Scientist: A phenylalanine sits at the heart of this site on the DUF768 domain-containing protein from Mesorhizobium, against the third helix of a 90-residue minibinder.

The target sequence is MRQRAEKFLDEWIEKYDLIQGCSGRDQTEIERLAQRLIADAEAEGINETDLTEAFNDDTRYSALAGLLVPKD

The starting binder is PPPLLPKEEQALLVEMYRITNEVTKDPDDIEGMKGVIKYFNELMPSFSEEGKEIVTDMIRHLIKQILAAAIRQMREREAANGKGGKKKNN

Computed backbone of the complex, before any changes:
């Protein structure tokens, strides 16, 4: 379910402190994190297709359009 | 009830939203997205709690795009080489 994958991603990002820490990581570190994400997601029953949908269907980010984009 | 963000916060958040959409037009530009995250974190302490949540949602979106790009780049490199190049270790 898409909602489950999205919640998993949000919690995973928090677990690895990526809000503040992601910009300081180089390509090698980011690729290791991506490999770990795939492994951790599979352990939770979330396959790579589910992750891809959660990356593309970011509902919290999509909701910002209603707050930040003028209707007129 | 409408959110009571200071006028300056609202205007800055609108601009940051535009920046986020602009940088993700190249979904493989990991360095560009990292730079935006760094900039947003520099601005974060100046926001109200409501503003901080909105900035955090933008950063989280960028992190998701960075991870998606890394997965695509790793998969493309593996497909292009068949077997050469560096595979994950550990």

How do the two fit together?

Colleague: All structures and binding effects here are computed, and none is measured. That phenylalanine is target F55. Binder helix 3 runs past it, meeting hydrophobic residues and acids such as target D10, E31 and D58. Helix 1 covers target Y61, L64 and L68, while helix 2 lies near target I19 and S23.

Scientist: What does D57A/I59T/Q65G do in helix 3?

Colleague: It is predicted to be neutral. Binder position 57 gives up its contact with target R60, threonine at 59 still meets target I19, and glycine at 65 loses a hydrogen bond to the target F55 backbone. The lost contacts appear dispensable in this combination. The starting design remains the running best.

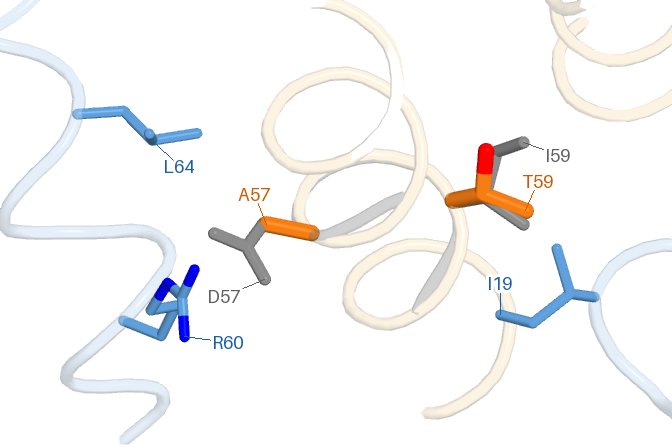
D57A and I59T beside target I19, R60 and L64, with old side chains gray, new ones orange and target residues blue. Throughout, dashed lines are the polar contacts of just the one model drawn; only those that persist from model to model count as bonds in the text.

Scientist: And L13W/H61Y/A70I, across helices 1 and 3?

Colleague: Predicted affinity is lower, so the swaps are dropped. The tryptophan reaches target L67 as well as L68, and the isoleucine settles against target Q27, I30 and E31. But tyrosine loses the histidine's hydrogen bond to target D58, and binder K64 loses its salt bridge to the same acid. Binder Q10 and Y17 also shed contacts. Leaving D58 without those partners may be the cost, though no swap is isolated.

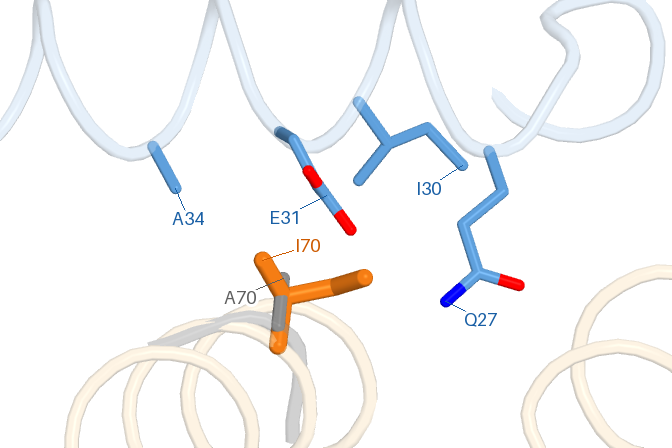
A70I with target Q27, I30, E31 and A34.

Scientist: How does M44R in helix 2 fare?

Colleague: It scores level with the running best. The methionine has no lasting contact with the target, and arginine only grazes target I19 and Q20, finding no salt bridge for its charge.

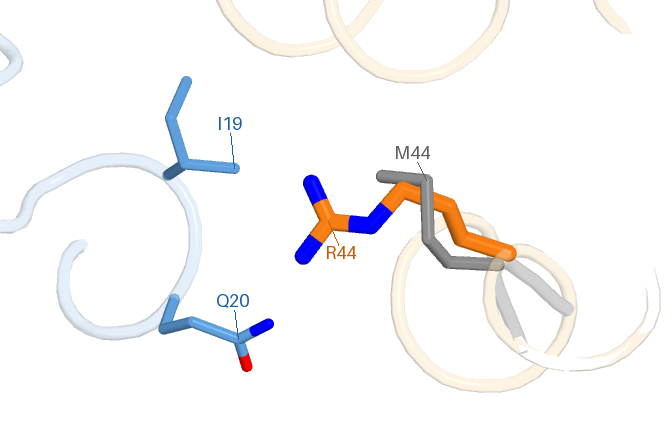
M44R near target I19 and Q20.

Scientist: What about K34L, in the same helix?

Colleague: Predicted affinity is about unchanged. Lysine lies against target S23 and I30 and hydrogen-bonds to the target R25 backbone. Leucine cannot make that bond, but keeps I30 and picks up target C22, which binder I66 loses. This may be an even trade.

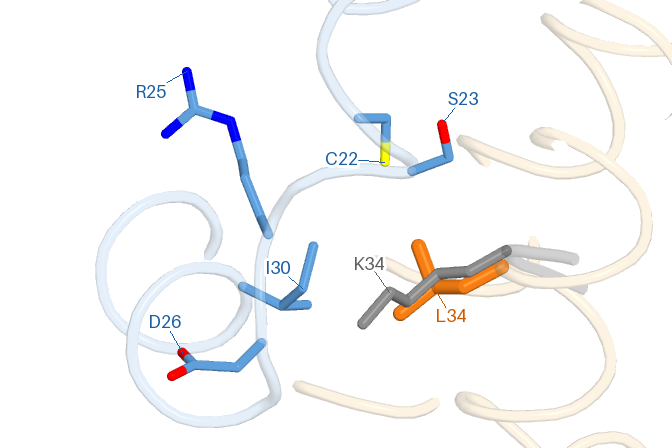
K34L among target C22, S23, R25, D26 and I30.

Scientist: Does K88A, in the binder's tail, change anything?

Colleague: The swap is predicted to be neutral. Neither lysine nor alanine holds a contact with the target from this loop.

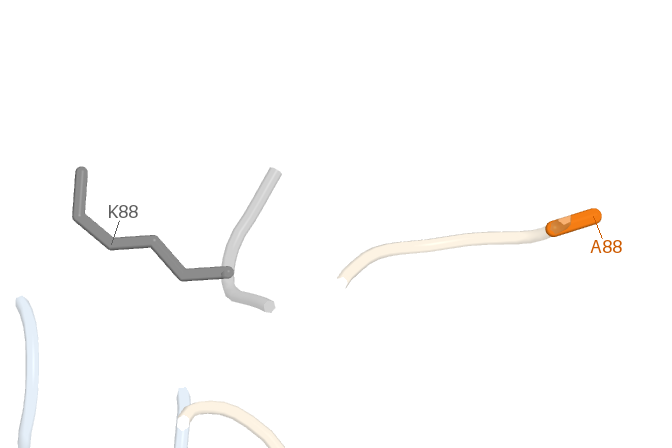
K88A, with the old binder laid onto the new pose and no target residue close enough to draw.

Scientist: What happens with L67V in helix 3?

Colleague: The candidate scores alongside the running best. Binder L67 touches target A34, L37 and F55, whereas the shorter valine reaches only A34. The contacts don't explain why that retreat is tolerated.

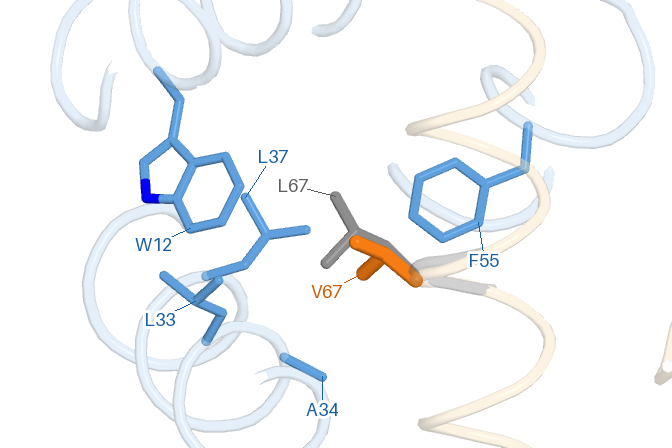
L67V facing target W12, L33, A34, L37 and F55.

Scientist: And I54A, earlier in that helix?

Colleague: Predicted affinity holds steady. Isoleucine rests on target L64, which alanine hardly reaches. Binder M58 gains contact with target Y61, possibly making up the difference.

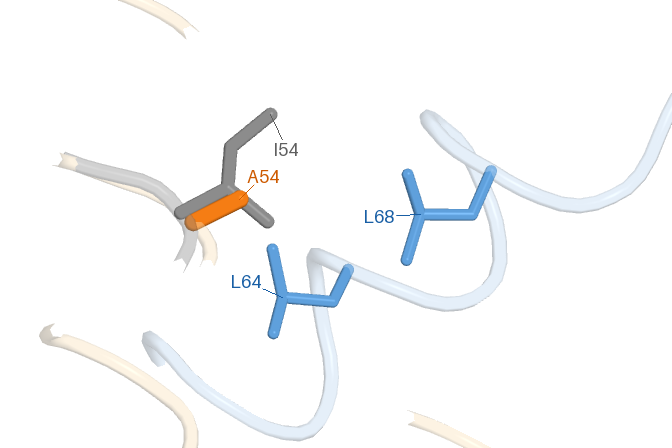
I54A beside target L64 and L68.

Scientist: How about K38R/L67W/N89L, in helix 2, helix 3 and the tail?

Colleague: Together they are predicted to be neutral. Arginine hydrogen-bonds to the target S23 backbone, where lysine only brushes the residue, and position 89 stays unengaged. Tryptophan leaves target F55, keeps A34 and L37, and spreads over target W12, L18, C22, I30 and L33, bonding to the I30 backbone. This hydrophobic pocket seems to have room for a large ring, but the added contact brings no predicted gain here.

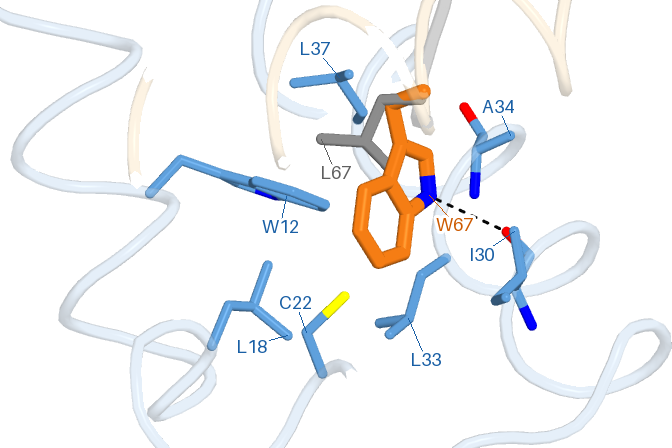
L67W among target W12, L18, C22, I30, L33, A34 and L37.

Scientist: What does K88S do in the tail?

Colleague: It scores about the same as the running best. The small, polar serine forms no stable contact with the target, and neither does the lysine.

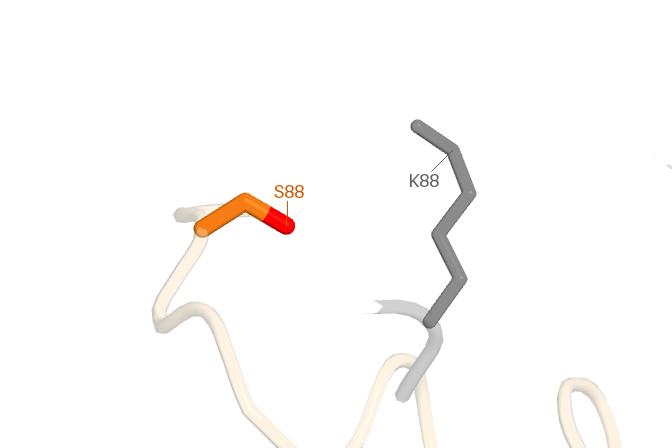
K88S, with the old binder superimposed on the new pose and no target residue within drawing range.

Scientist: And N41Q/H61D/Q73Y, in helices 2 and 3?

Colleague: That set is predicted to be deleterious and is not kept. Glutamine at 41 retains the bond to the target I19 backbone and adds one to target S23, while tyrosine at 73 loses the bond to target Q27. Aspartate at 61 forms a salt bridge with target R60 but abandons target D58 and Y61, and binder N21 loses its bond to that tyrosine too. An acid may be a poor neighbor for D58, although the swaps come as a group.

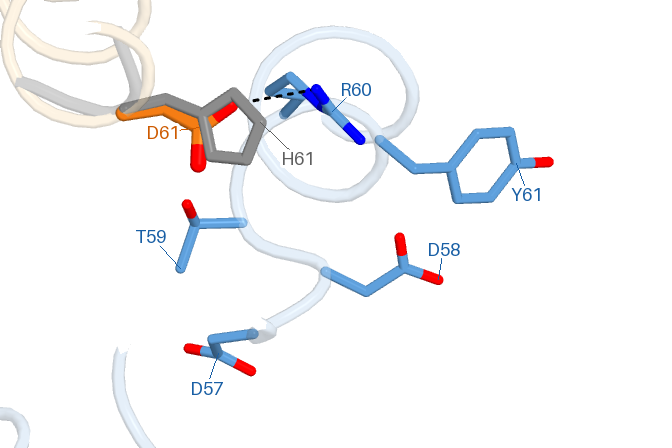
H61D with target D57, D58, T59, R60 and Y61.

Scientist: What does Q73Y do alone?

Colleague: Predicted affinity is essentially unchanged. The bond to target Q27 goes again, with the ring only skimming Q27 and E31, while binder I30, L67 and A70 gain contacts. The previous decline therefore probably involves N41Q, H61D or the combination.

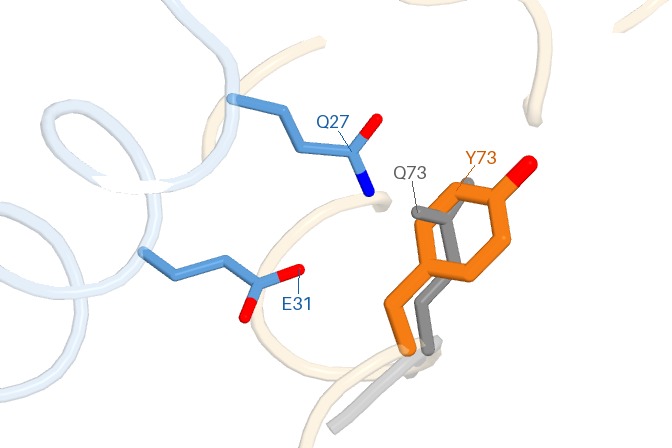
Q73Y near target Q27 and E31.

Scientist: How does Y17K in helix 1 come out?

Colleague: It is predicted to be neutral. Tyrosine covers target Y61, L64, A65, L68 and V69. Lysine keeps Y61, L64 and L68, and its backbone hydrogen-bonds to target Y61. Its long hydrocarbon stem may stand in for much of the ring.

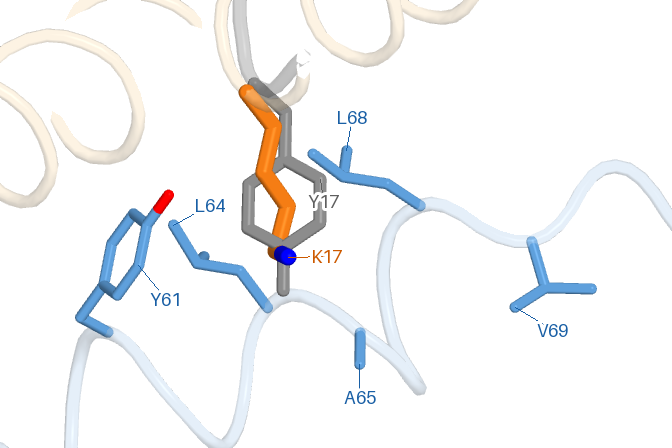
Y17K against target Y61, L64, A65, L68 and V69.

Scientist: And V14M, a turn earlier?

Colleague: This candidate scores on a par with the running best. Methionine keeps valine's contact with target L68 and extends to target P70. Binder Q10 loses its bond to the target L67 backbone, as it does in several other neutral candidates, so that bond seems to matter little.

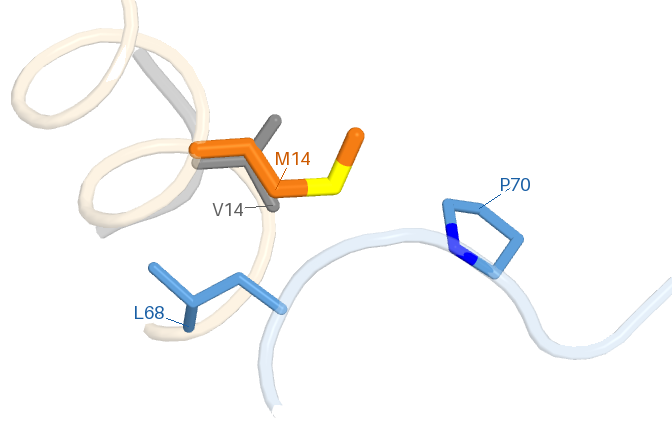
V14M beside target L68 and P70.

Scientist: What about K88Q in the tail?

Colleague: Predicted affinity stays where it is. An amide replaces the charge, and neither side chain engages the target.

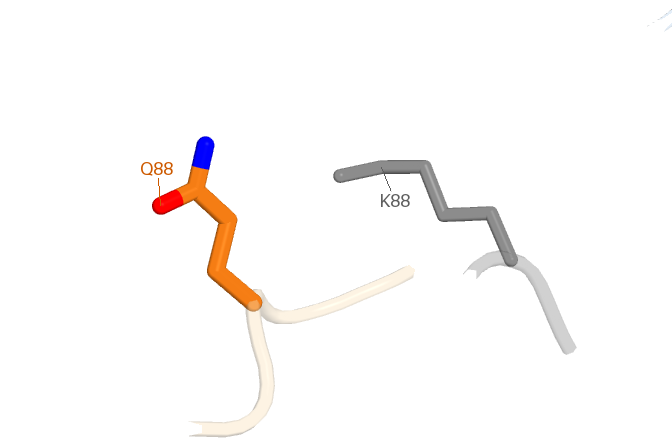
K88Q, with the old binder overlaid on the new pose and no target residue near enough to show.

Scientist: And K88R?

Colleague: That swap is predicted to be neutral too. Arginine keeps the charge and likewise finds no partner. Alanine, serine, glutamine and arginine all behave alike here, as expected outside the interface. The running best is still the starting design.

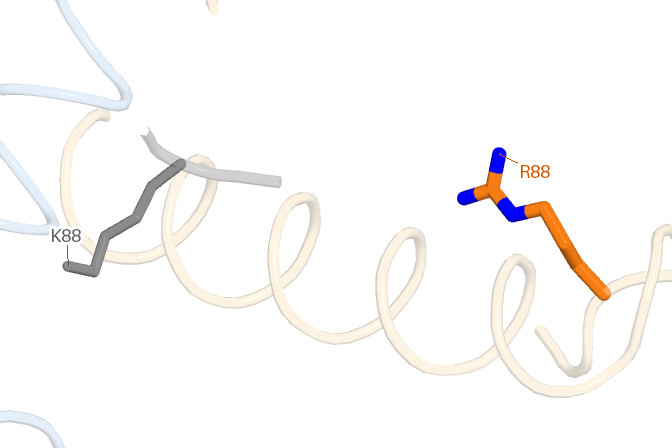
K88R, with the old binder aligned to the new pose and no target residue close enough to appear.

Scientist: What comes of I63V in helix 3?

Colleague: Predicted affinity is higher, and this becomes the running best. Isoleucine sits against target I13, L18, I19 and C22, and valine, one carbon smaller, keeps all but I19. Binder R60 now reaches I19 and binder I37 reaches C22, although binder K64 leaves target F55. The swap stands alone, so it earns the credit. Perhaps the smaller side chain lets its neighbors settle closer to this stretch of the target.

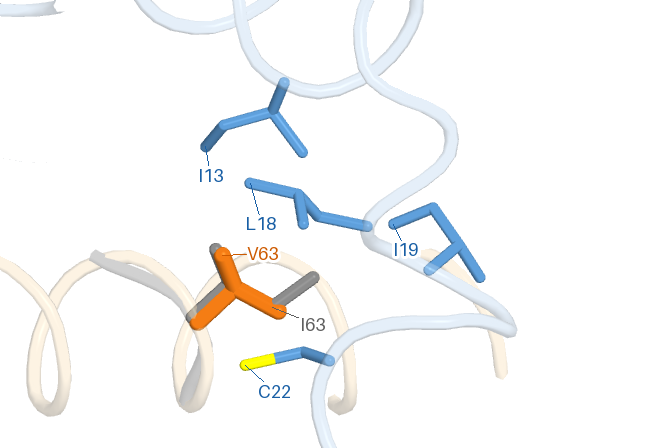
I63V among target I13, L18, I19 and C22.

Scientist: With V63 carried forward, how does L13I/I37V/K64R do, one swap in each helix?

Colleague: It scores below the running best and is dropped. Position 13 still meets target L68, but valine at 37 loses the newly gained target C22. Arginine at 64 keeps the salt bridges to target D10 and D58, trades target I13 for F55, and bonds to the target A54 backbone. Binder R60 also loses I13, and binder I54 and M58 lose target L67 and L64, respectively. Looser hydrophobic packing could be responsible, but no single swap can be blamed.

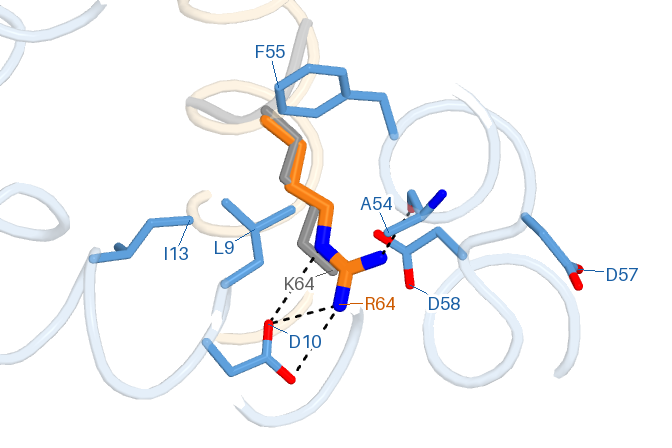
K64R with target L9, D10, I13, A54, F55, D57 and D58.

Scientist: And I54T/D57N/R77K, along helix 3?

Colleague: The combination is predicted to be neutral, so the running best stays. Threonine keeps target L64 but loses target L67, asparagine still lies against target R60, and lysine preserves the salt bridge to target E31. Either positive side chain appears to serve at binder position 77.

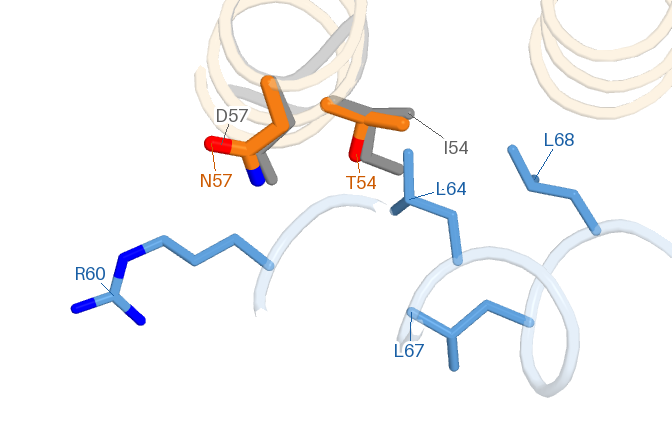
I54T and D57N beside target R60, L64, L67 and L68.

Scientist: What about V14P/I54M/M74I, in helices 1 and 3?

Colleague: It scores above the running best and takes its place. Proline keeps valine's contact with target L68. Methionine at 54 holds target L64 but releases L67, and isoleucine at 74 holds target E31 and Q35 but releases A34. Meanwhile binder M58 gains target Y61, and binder K64 regains target F55. Helix 3 may sit better, but each of those gains also appears in neutral candidates, so the contacts don't settle the cause, and the credit belongs to the group.

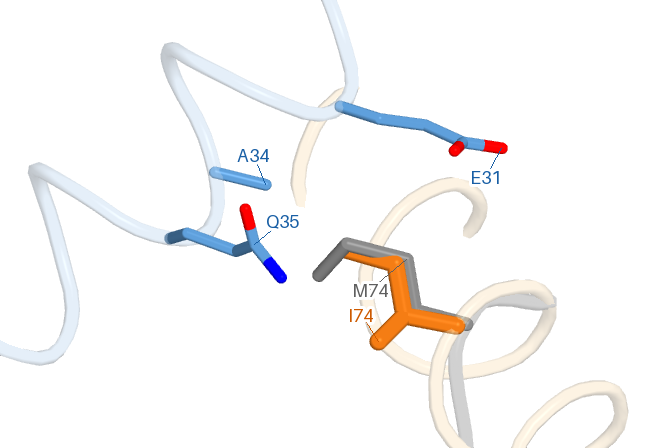
M74I near target E31, A34 and Q35.

Scientist: Which design is best overall?

Colleague: The one carrying V14P/I54M/I63V/M74I. Its predicted affinity is higher than the starting design's, and its interface is modelled with confidence.

Its sequence is PPPLLPKEEQALLPEMYRITNEVTKDPDDIEGMKGVIKYFNELMPSFSEEGKEMVTDMIRHLVKQILAAAIRQIREREAANGKGGKKKNN

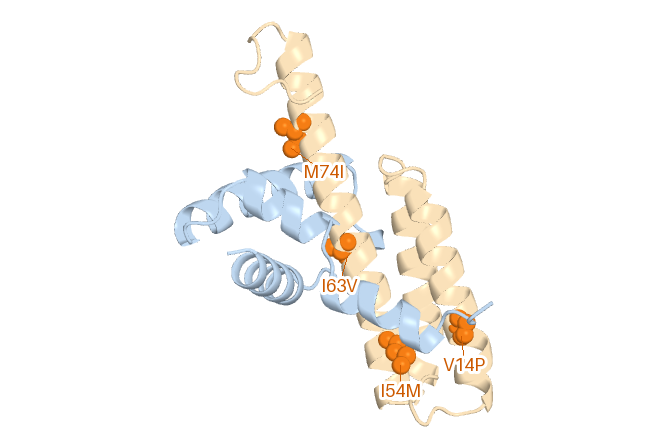
The whole final complex, with the target pale blue, the binder pale orange and side chains that differ from the start as orange spheres.

Scientist: So what does this target want from a binder?

Colleague: The predictions favor a hydrophobic face on helix 3, bordered by partners for the target's acids. The clearest preference is valine over isoleucine at binder 63, against target I13, L18 and C22. Binder L67, A68 and I71 cover target F55, with some freedom of size at 67. Binder H61 and K64 engage target D58, K64 also pairs with target D10, and binder R75 and R77 meet target E48 and E31.

Binder L13, Y17 and M58 supply nonpolar surface for the patch of target Y61, L64 and L68, though lysine is tolerated at 17. Binder P14, M54 and I74 are favored as a set, and binder I37 holds helix 2 against target C22 and S23.

The predictions argue for caution over replacing binder H61 with tyrosine or aspartate, or combining L13I/I37V/K64R, though all those warnings come from grouped swaps. They show no reward for varying tail position 88 or simply adding bulk. They favor keeping target D58 partnered and fitting the hydrophobic side chains closely around it.